The starting design is a 63-residue minibinder that lays a short strand, a loop and its second helix against the target, an ACT domain protein from Clostridium. All structures and binding changes here are a computational model's predictions, not observations.

Target: MTNFDNMMNNMCCNFDDRIEDMCCNFDDTMDDMCCRHSDMDDDCPNHDNCNRSNFRTTIRTEFIIKASPQTICNVLQELCGQEVRIDGYSIQSICDGCSVFRFVVGDSDCQSITDIQLARSILCDLSIQYLEDAIIKVTSRDRSSLELAKLYCALQRKSHVNASYPARTCGLYFQADPIEDALNALKGGICQ

Starting binder: MLKLHPNPEGKQFSPEFIAKHQELYAKAAELEEKAKTKEDWEEFIEAESENHRFAEEHLLGLN

Folding the sequences together gives this model.
């Protein structure tokens, strides 16, 4: 079996992976590795227990590459070969045959240092100059509660939204700057 | 913070872009390290936003 066949079967060609992710359809009582579930479960010690919302925000690492389609394809092939999953991405064509490829690695709501370091190693080995940035992941136990209109409208009042794309593990990514203002807008515009 | 990962063999960004990004990144990092007052933190946020705007305009092909 060739590496190409594995890539076609396991990674970029299977958009149904989001549908197969059971975390989006019910409370995942088996999701014990998620960092946001380690809130100590105390009486509302901070904003994590906002009683007006059933969504949460977390900060993830976004990789950003401006490169040819062939270079982006090579990155995707190496990520697949190293079993680094992509939780969210955007590929947009720009001038001169290049594209901007944004992606977040992982397969859960918690960021994995191992996945980040593998992604960095792959990009380094391919001799790619790239950007890393913080990006907001908005998640919910109930997919219907993630209202794009509410989220985007709240964010654009206080920040610049540079990109948005769905998360494979249920949720939405928003690349917004300044990120502190974006986070505050989500608390103020949605929670209270 | 928005961070560029350089590579001597890479050609995705021009040397001029890399130099300017590194200048803006260093400015924001120094402000963050020294920030103590509310005004200091606002200065840091503005510097970080300048770096973001510079990079995003480049990704869109505006500079």

The binder's strand pairs with the target's, Lys3 to target Glu132 and His5 to target Tyr130. The following loop wraps around target Gln129. Along the helix, His52 hydrogen-bonds to target Asp133 and Asp177, Glu56 forms a salt bridge with target Arg102, and Leu59 rests on target Ile64, Lys66 and Val100. This design is the first lead, and every replacement is made in the binder.

## Mutant 1: positions 11 and 12

Predicted binding after p.Lys11Glu and p.Gln12Asp is far worse than that of the current lead. Position 11 only grazes target Gln129 either way. Gln12 packs on target Ile128 and hydrogen-bonds to the backbone of Gln129, side-chain contacts that Asp12 loses. That may matter, though neither replacement is isolated.

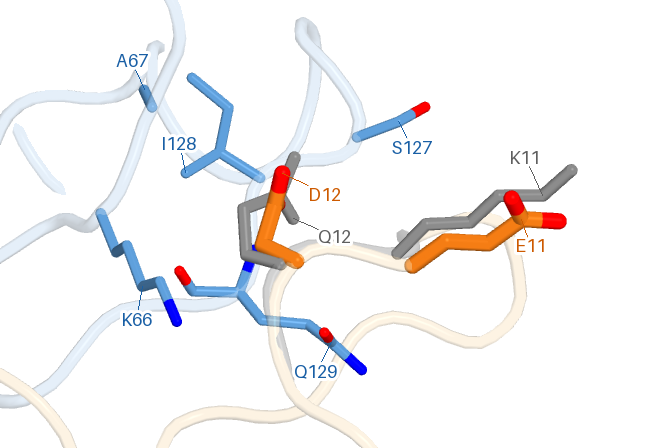
Here p.Lys11Glu and p.Gln12Asp appear near target Ile128 and Gln129, with old side chains gray, new ones orange and target residues blue. Each close-up shows one of several predicted models, with close polar atoms joined by dashes; only those that persist from model to model count as bonds in the text.

## Mutant 2: positions 11 and 13

For the p.Lys11Ala, p.Phe13Gln mutant, predicted binding deteriorates sharply. The model cannot place it reliably, so its contacts are unknown. Losing the Phe13 ring, which covers target Gln129 and Leu131, is a plausible cause, but Ala11 may contribute.

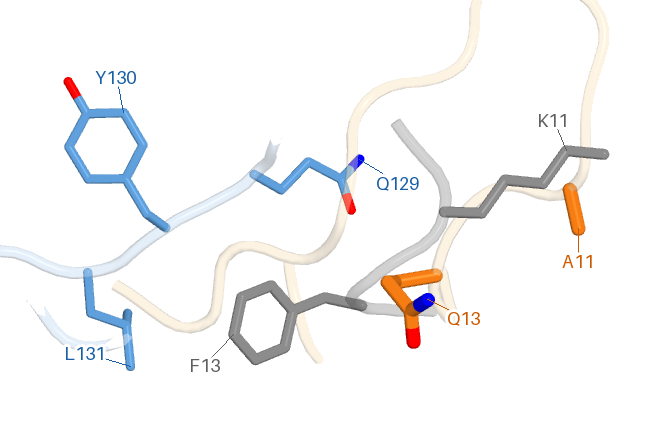
The p.Lys11Ala and p.Phe13Gln replacements are overlaid on the earlier pose, near target Gln129 and Leu131.

## Mutant 3: positions 9 and 12

Together, p.Glu9Asn and p.Gln12Asn leave predicted binding about unchanged. Asn9 gives up the glutamate's hydrogen bond to target Ser127. Asn12 leaves target Ile128 but bonds to the backbone of target Lys66 and Gln129, perhaps a fair trade. The starting design remains the lead.

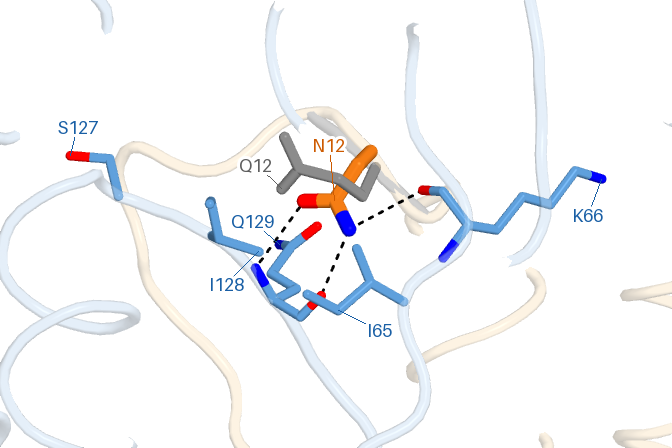
The p.Gln12Asn replacement is shown among target Lys66, Ile128 and Gln129.

## Mutant 4: positions 2 and 9

For the p.Leu2Ile, p.Glu9Asn mutant, predicted affinity rises relative to the current lead. Ile2 packs on target Leu131 and Asp133 just as leucine does, and Asn9 only brushes target Ser127. Farther off, binder His52 gains a hydrogen bond to target Gln175. The local contacts do not explain the gain, and both replacements are carried forward.

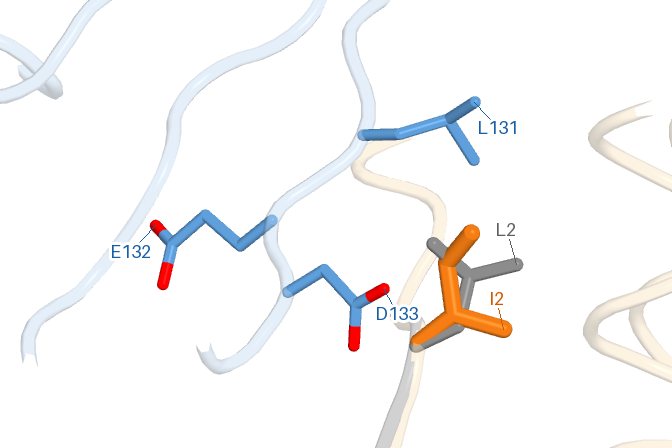
The p.Leu2Ile replacement sits beside target Leu131 and Asp133.

## Mutant 5: position 9

Honestly, the p.Asn9Phe mutant looks like a large step backward in the prediction. Asn9 makes little contact with target Ser127, yet with phenylalanine no dependable pose emerges. This loop position may suit polar side chains better than a bulky, hydrophobic ring.

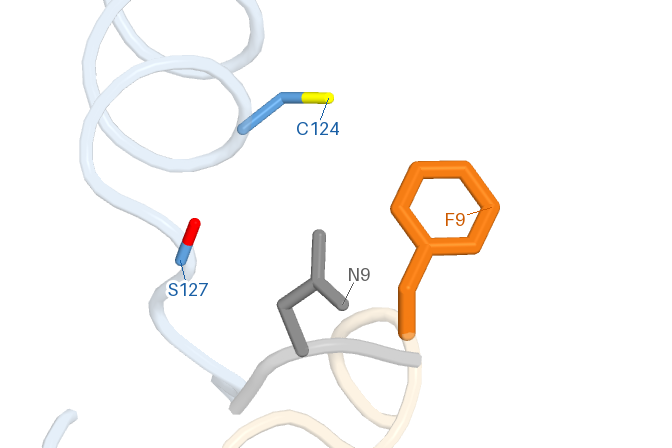
The p.Asn9Phe replacement is overlaid on the earlier pose, by target Cys124 and Ser127.

## Mutant 6: position 13

Modelled binding after p.Phe13Trp is far worse than that of the current lead. Again the placement is uncertain. Phenylalanine fits against target Gln129 and Leu131, and the larger indole may not, so aromatic character alone seems insufficient.

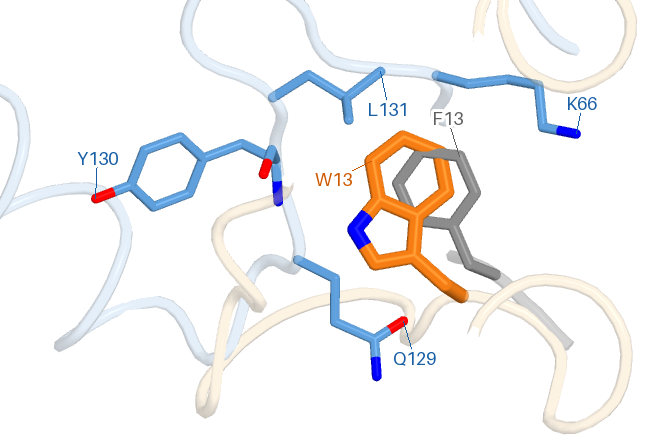
The p.Phe13Trp replacement is overlaid on the earlier pose, near target Lys66, Gln129 and Leu131.

## Mutant 7: position 52

For the p.His52Lys mutant, binding to the target is predicted to improve. His52, on the helix, hydrogen-bonds to target Asp133 and Gln175 and packs on Asp177. Lys52 keeps these partners, forms a salt bridge with Asp133 and reaches the backbone of target Ala176. A flexible, positively charged side chain probably suits this acidic patch better than a mostly neutral ring. This becomes the current lead.

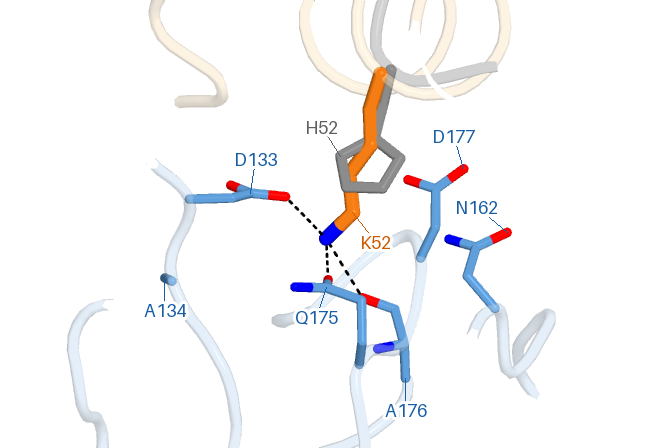
The p.His52Lys replacement is shown with target Asp133, Gln175, Ala176 and Asp177.

## Mutant 8: positions 4 and 13

Combining p.Leu4Ser and p.Phe13Trp greatly weakens predicted binding. Small, polar Ser4 hardly reaches target Leu131, on which leucine packs. Trp13 keeps target Gln129 but also loses Leu131, and binder Gly10 and Gln12 shed contacts. Since tryptophan already fares badly alone, the cost of serine is unclear.

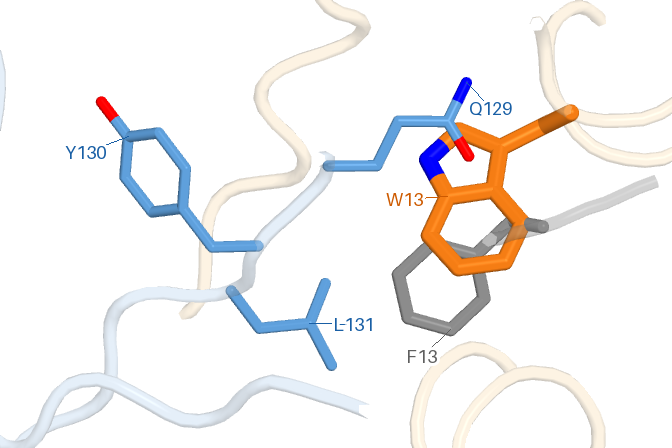
The p.Phe13Trp replacement lies near target Gln129, Tyr130 and Leu131.

## Mutant 9: positions 48 and 55

For the p.Glu48Arg, p.Ala55Val mutant, computed affinity rises above the current lead's. Glu48 has no lasting contact, whereas Arg48 forms a salt bridge with target Glu180. Val55 packs on target Leu131, which alanine scarcely reaches. Better charge pairing and fuller hydrophobic packing could each help, and their shares are unknown. Both are carried forward, although binder Lys52 loses its bond to target Ala176.

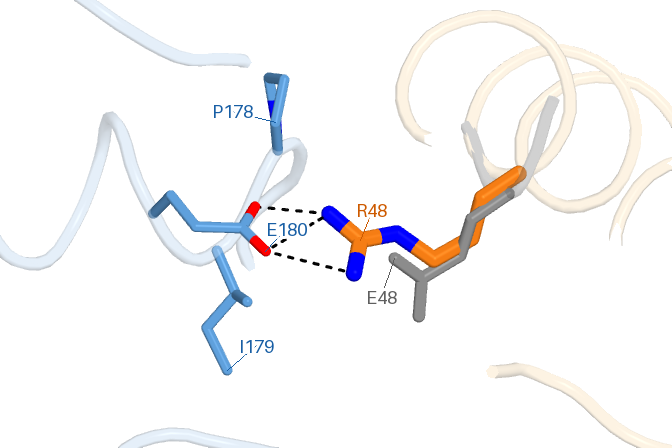
The p.Glu48Arg replacement is drawn with target Pro178, Ile179 and Glu180.

## Mutant 10: positions 12 and 13

The p.Gln12Glu, p.Phe13Met mutant looks like a step backward in predicted binding. Glu12 packs on target Lys66 but loses Ile128 and the hydrogen bonding to Gln129. Unlike an amide, its carboxylate cannot donate a hydrogen bond. Met13 keeps target Gln129 and Leu131 but loses the contact Phe13 now makes with Lys66. Either change could be responsible.

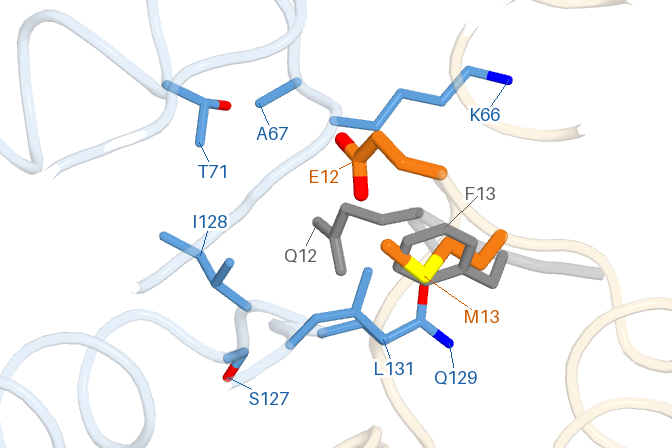
The p.Gln12Glu and p.Phe13Met replacements appear among target Lys66, Ile128, Gln129 and Leu131.

## Mutant 11: positions 12 and 49

Predicted binding after p.Gln12Leu and p.Ser49Lys is far worse than that of the current lead. Leu12 moves from target Ile128 to Ala67, and its side chain cannot hydrogen-bond to Gln129. Lys49 loses the serine's hydrogen bond to target Asp177 and forms no salt bridge in return. A nearby acid evidently does not guarantee a partner for lysine, though the blame cannot be divided.

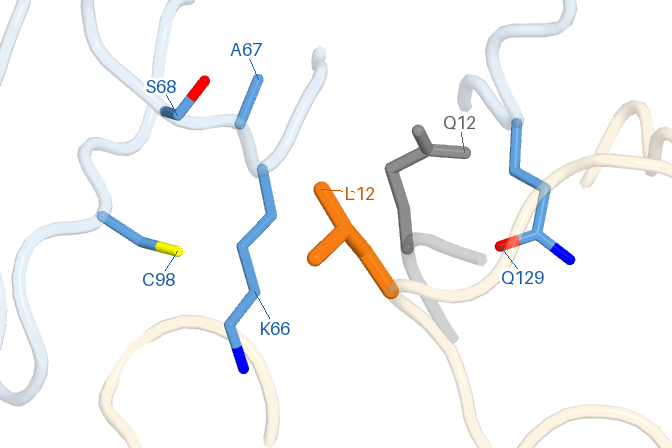
The p.Gln12Leu replacement is shown near target Lys66, Ala67 and Gln129.

## Mutant 12: position 12

For the p.Gln12Asn mutant, binding probably persists about unchanged, according to the model. As before, Asn12 trades packing on target Ile128 for backbone bonding to Lys66 while holding Gln129. Set beside the aspartate, glutamate and leucine mutants, this suggests a preference for a neutral amide, although each of those carries a second replacement. Gln12 stays.

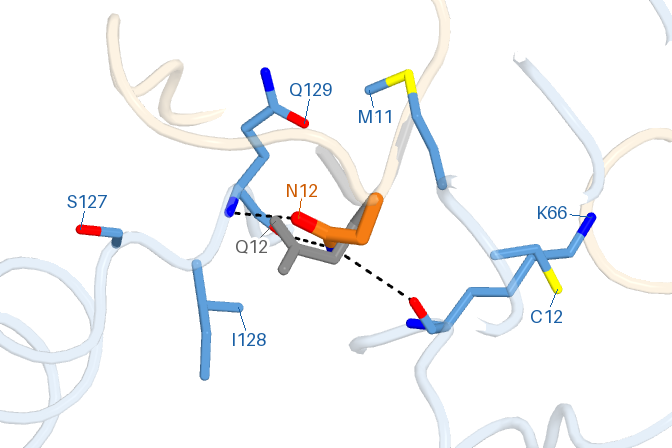
The p.Gln12Asn replacement appears with target Lys66, Ile128 and Gln129.

## Mutant 13: position 56

The p.Glu56Lys replacement weakens predicted binding. Lys56 hydrogen-bonds to target His160 and Asn162, but the salt bridge with target Arg102 is gone. That pairing seems worth more than the new bonds, even though Glu56 lies close to the like-charged target Asp133.

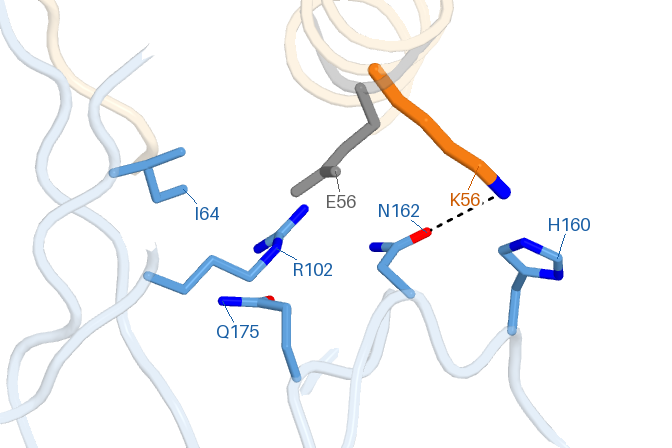
The p.Glu56Lys replacement is drawn with target Arg102, His160 and Asn162.

## Mutant 14: positions 13 and 56

For the p.Phe13Met, p.Glu56Gln mutant, predicted affinity falls relative to the current lead. Met13 again lacks the contact with target Lys66. Gln56 still packs on target Asn162, but its salt bridge to Arg102 becomes a hydrogen bond. This fits a preference for negative charge at 56, although methionine could account for the drop.

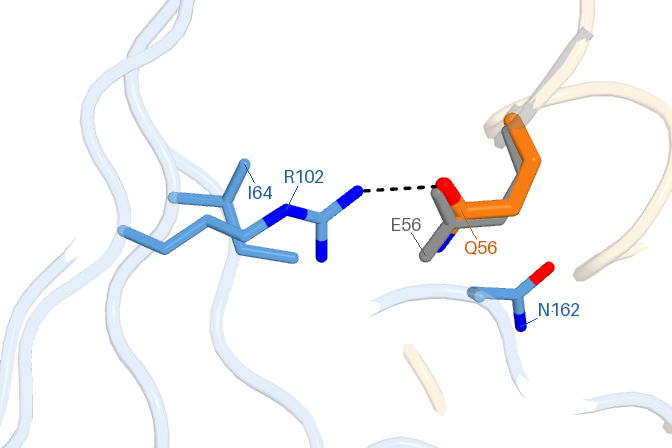
The p.Glu56Gln replacement sits near target Ile64, Arg102 and Asn162.

## Mutant 15: position 5

Honestly, the p.His5Tyr mutant looks like a wash in predicted binding. Tyr5 loses the histidine's hydrogen bond to target Glu132 but keeps the backbone pairing with Tyr130 and packs on both residues. Strand pairing and ring packing probably matter more than that side-chain bond. His5 stays.

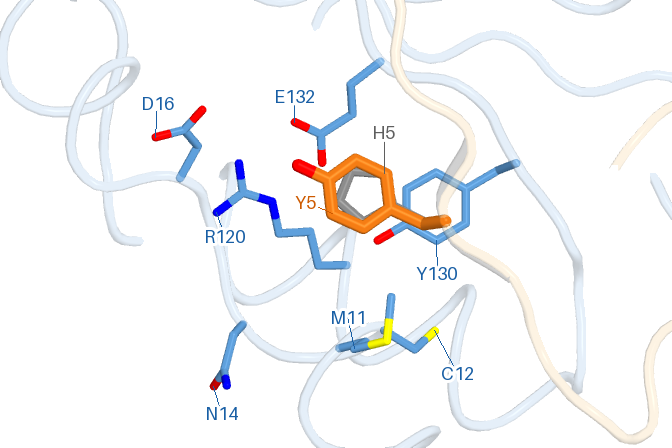
The p.His5Tyr replacement is shown beside target Tyr130 and Glu132.

## Mutant 16: position 2

Modelled binding after p.Ile2Leu is on par with that of the current lead. Either isomer packs on target Leu131 and Asp133 and hydrogen-bonds through its backbone to Asp133. This reversal casts doubt on isoleucine as the source of mutant 4's gain, yet Asn9 brings no evident gain in mutant 3, so the cause remains open. Ile2 stays.

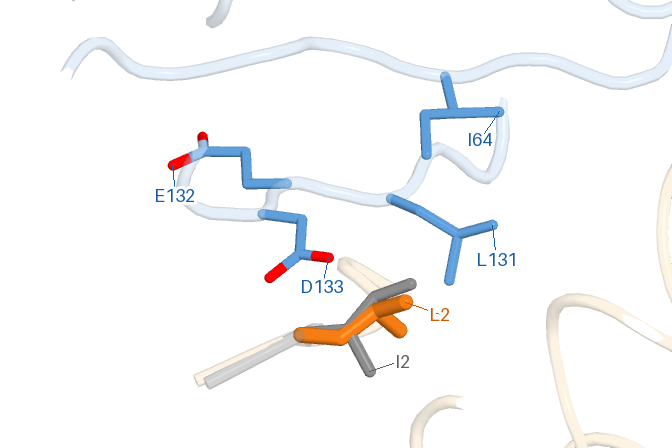
The p.Ile2Leu replacement lies against target Leu131 and Asp133.

## What the target wants

The best design overall is mutant 9, carrying p.Leu2Ile, p.Glu9Asn, p.Glu48Arg, p.His52Lys and p.Ala55Val. It is predicted to bind far better than the start, with a confidently modelled interface.

Final binder: MIKLHPNPNGKQFSPEFIAKHQELYAKAAELEEKAKTKEDWEEFIEARSENKRFVEEHLLGLN

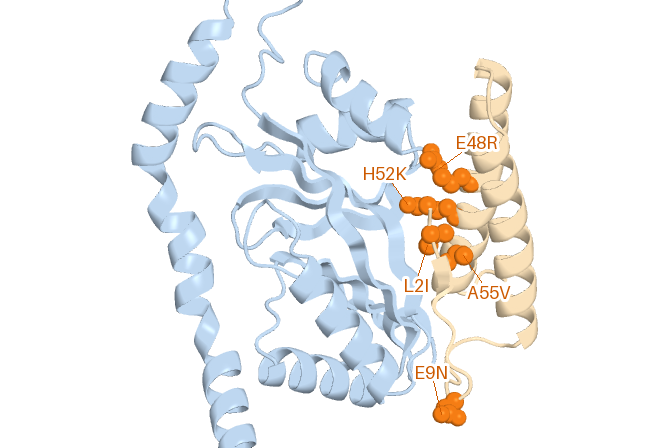
The whole final complex shows the target pale blue, the binder pale orange and side chains that differ from the start as orange spheres.

The predictions favor a binder that pairs its strand with target Tyr130 and Glu132 and surrounds target Leu131 with hydrophobic side chains at 2, 4, 13, 55 and 59. Leucine or isoleucine serves at 2, and histidine or tyrosine at 5. In the loop around target Gln129, they favor phenylalanine at 13, a neutral amide at 12 and a polar residue at 9.

On the helix, they favor charges matched to particular partners: Lys52 for target Asp133, Glu56 for target Arg102 and, tested only alongside Val55, Arg48 for target Glu180. Ser49 supplies a hydrogen bond to target Asp177.

The predictions argue most clearly against phenylalanine at 9, tryptophan at 13 and lysine at 56. Acids or leucine at 12, glutamine or methionine at 13, serine at 4, lysine at 49 and glutamine at 56 also look worth avoiding, though that evidence comes only from paired replacements.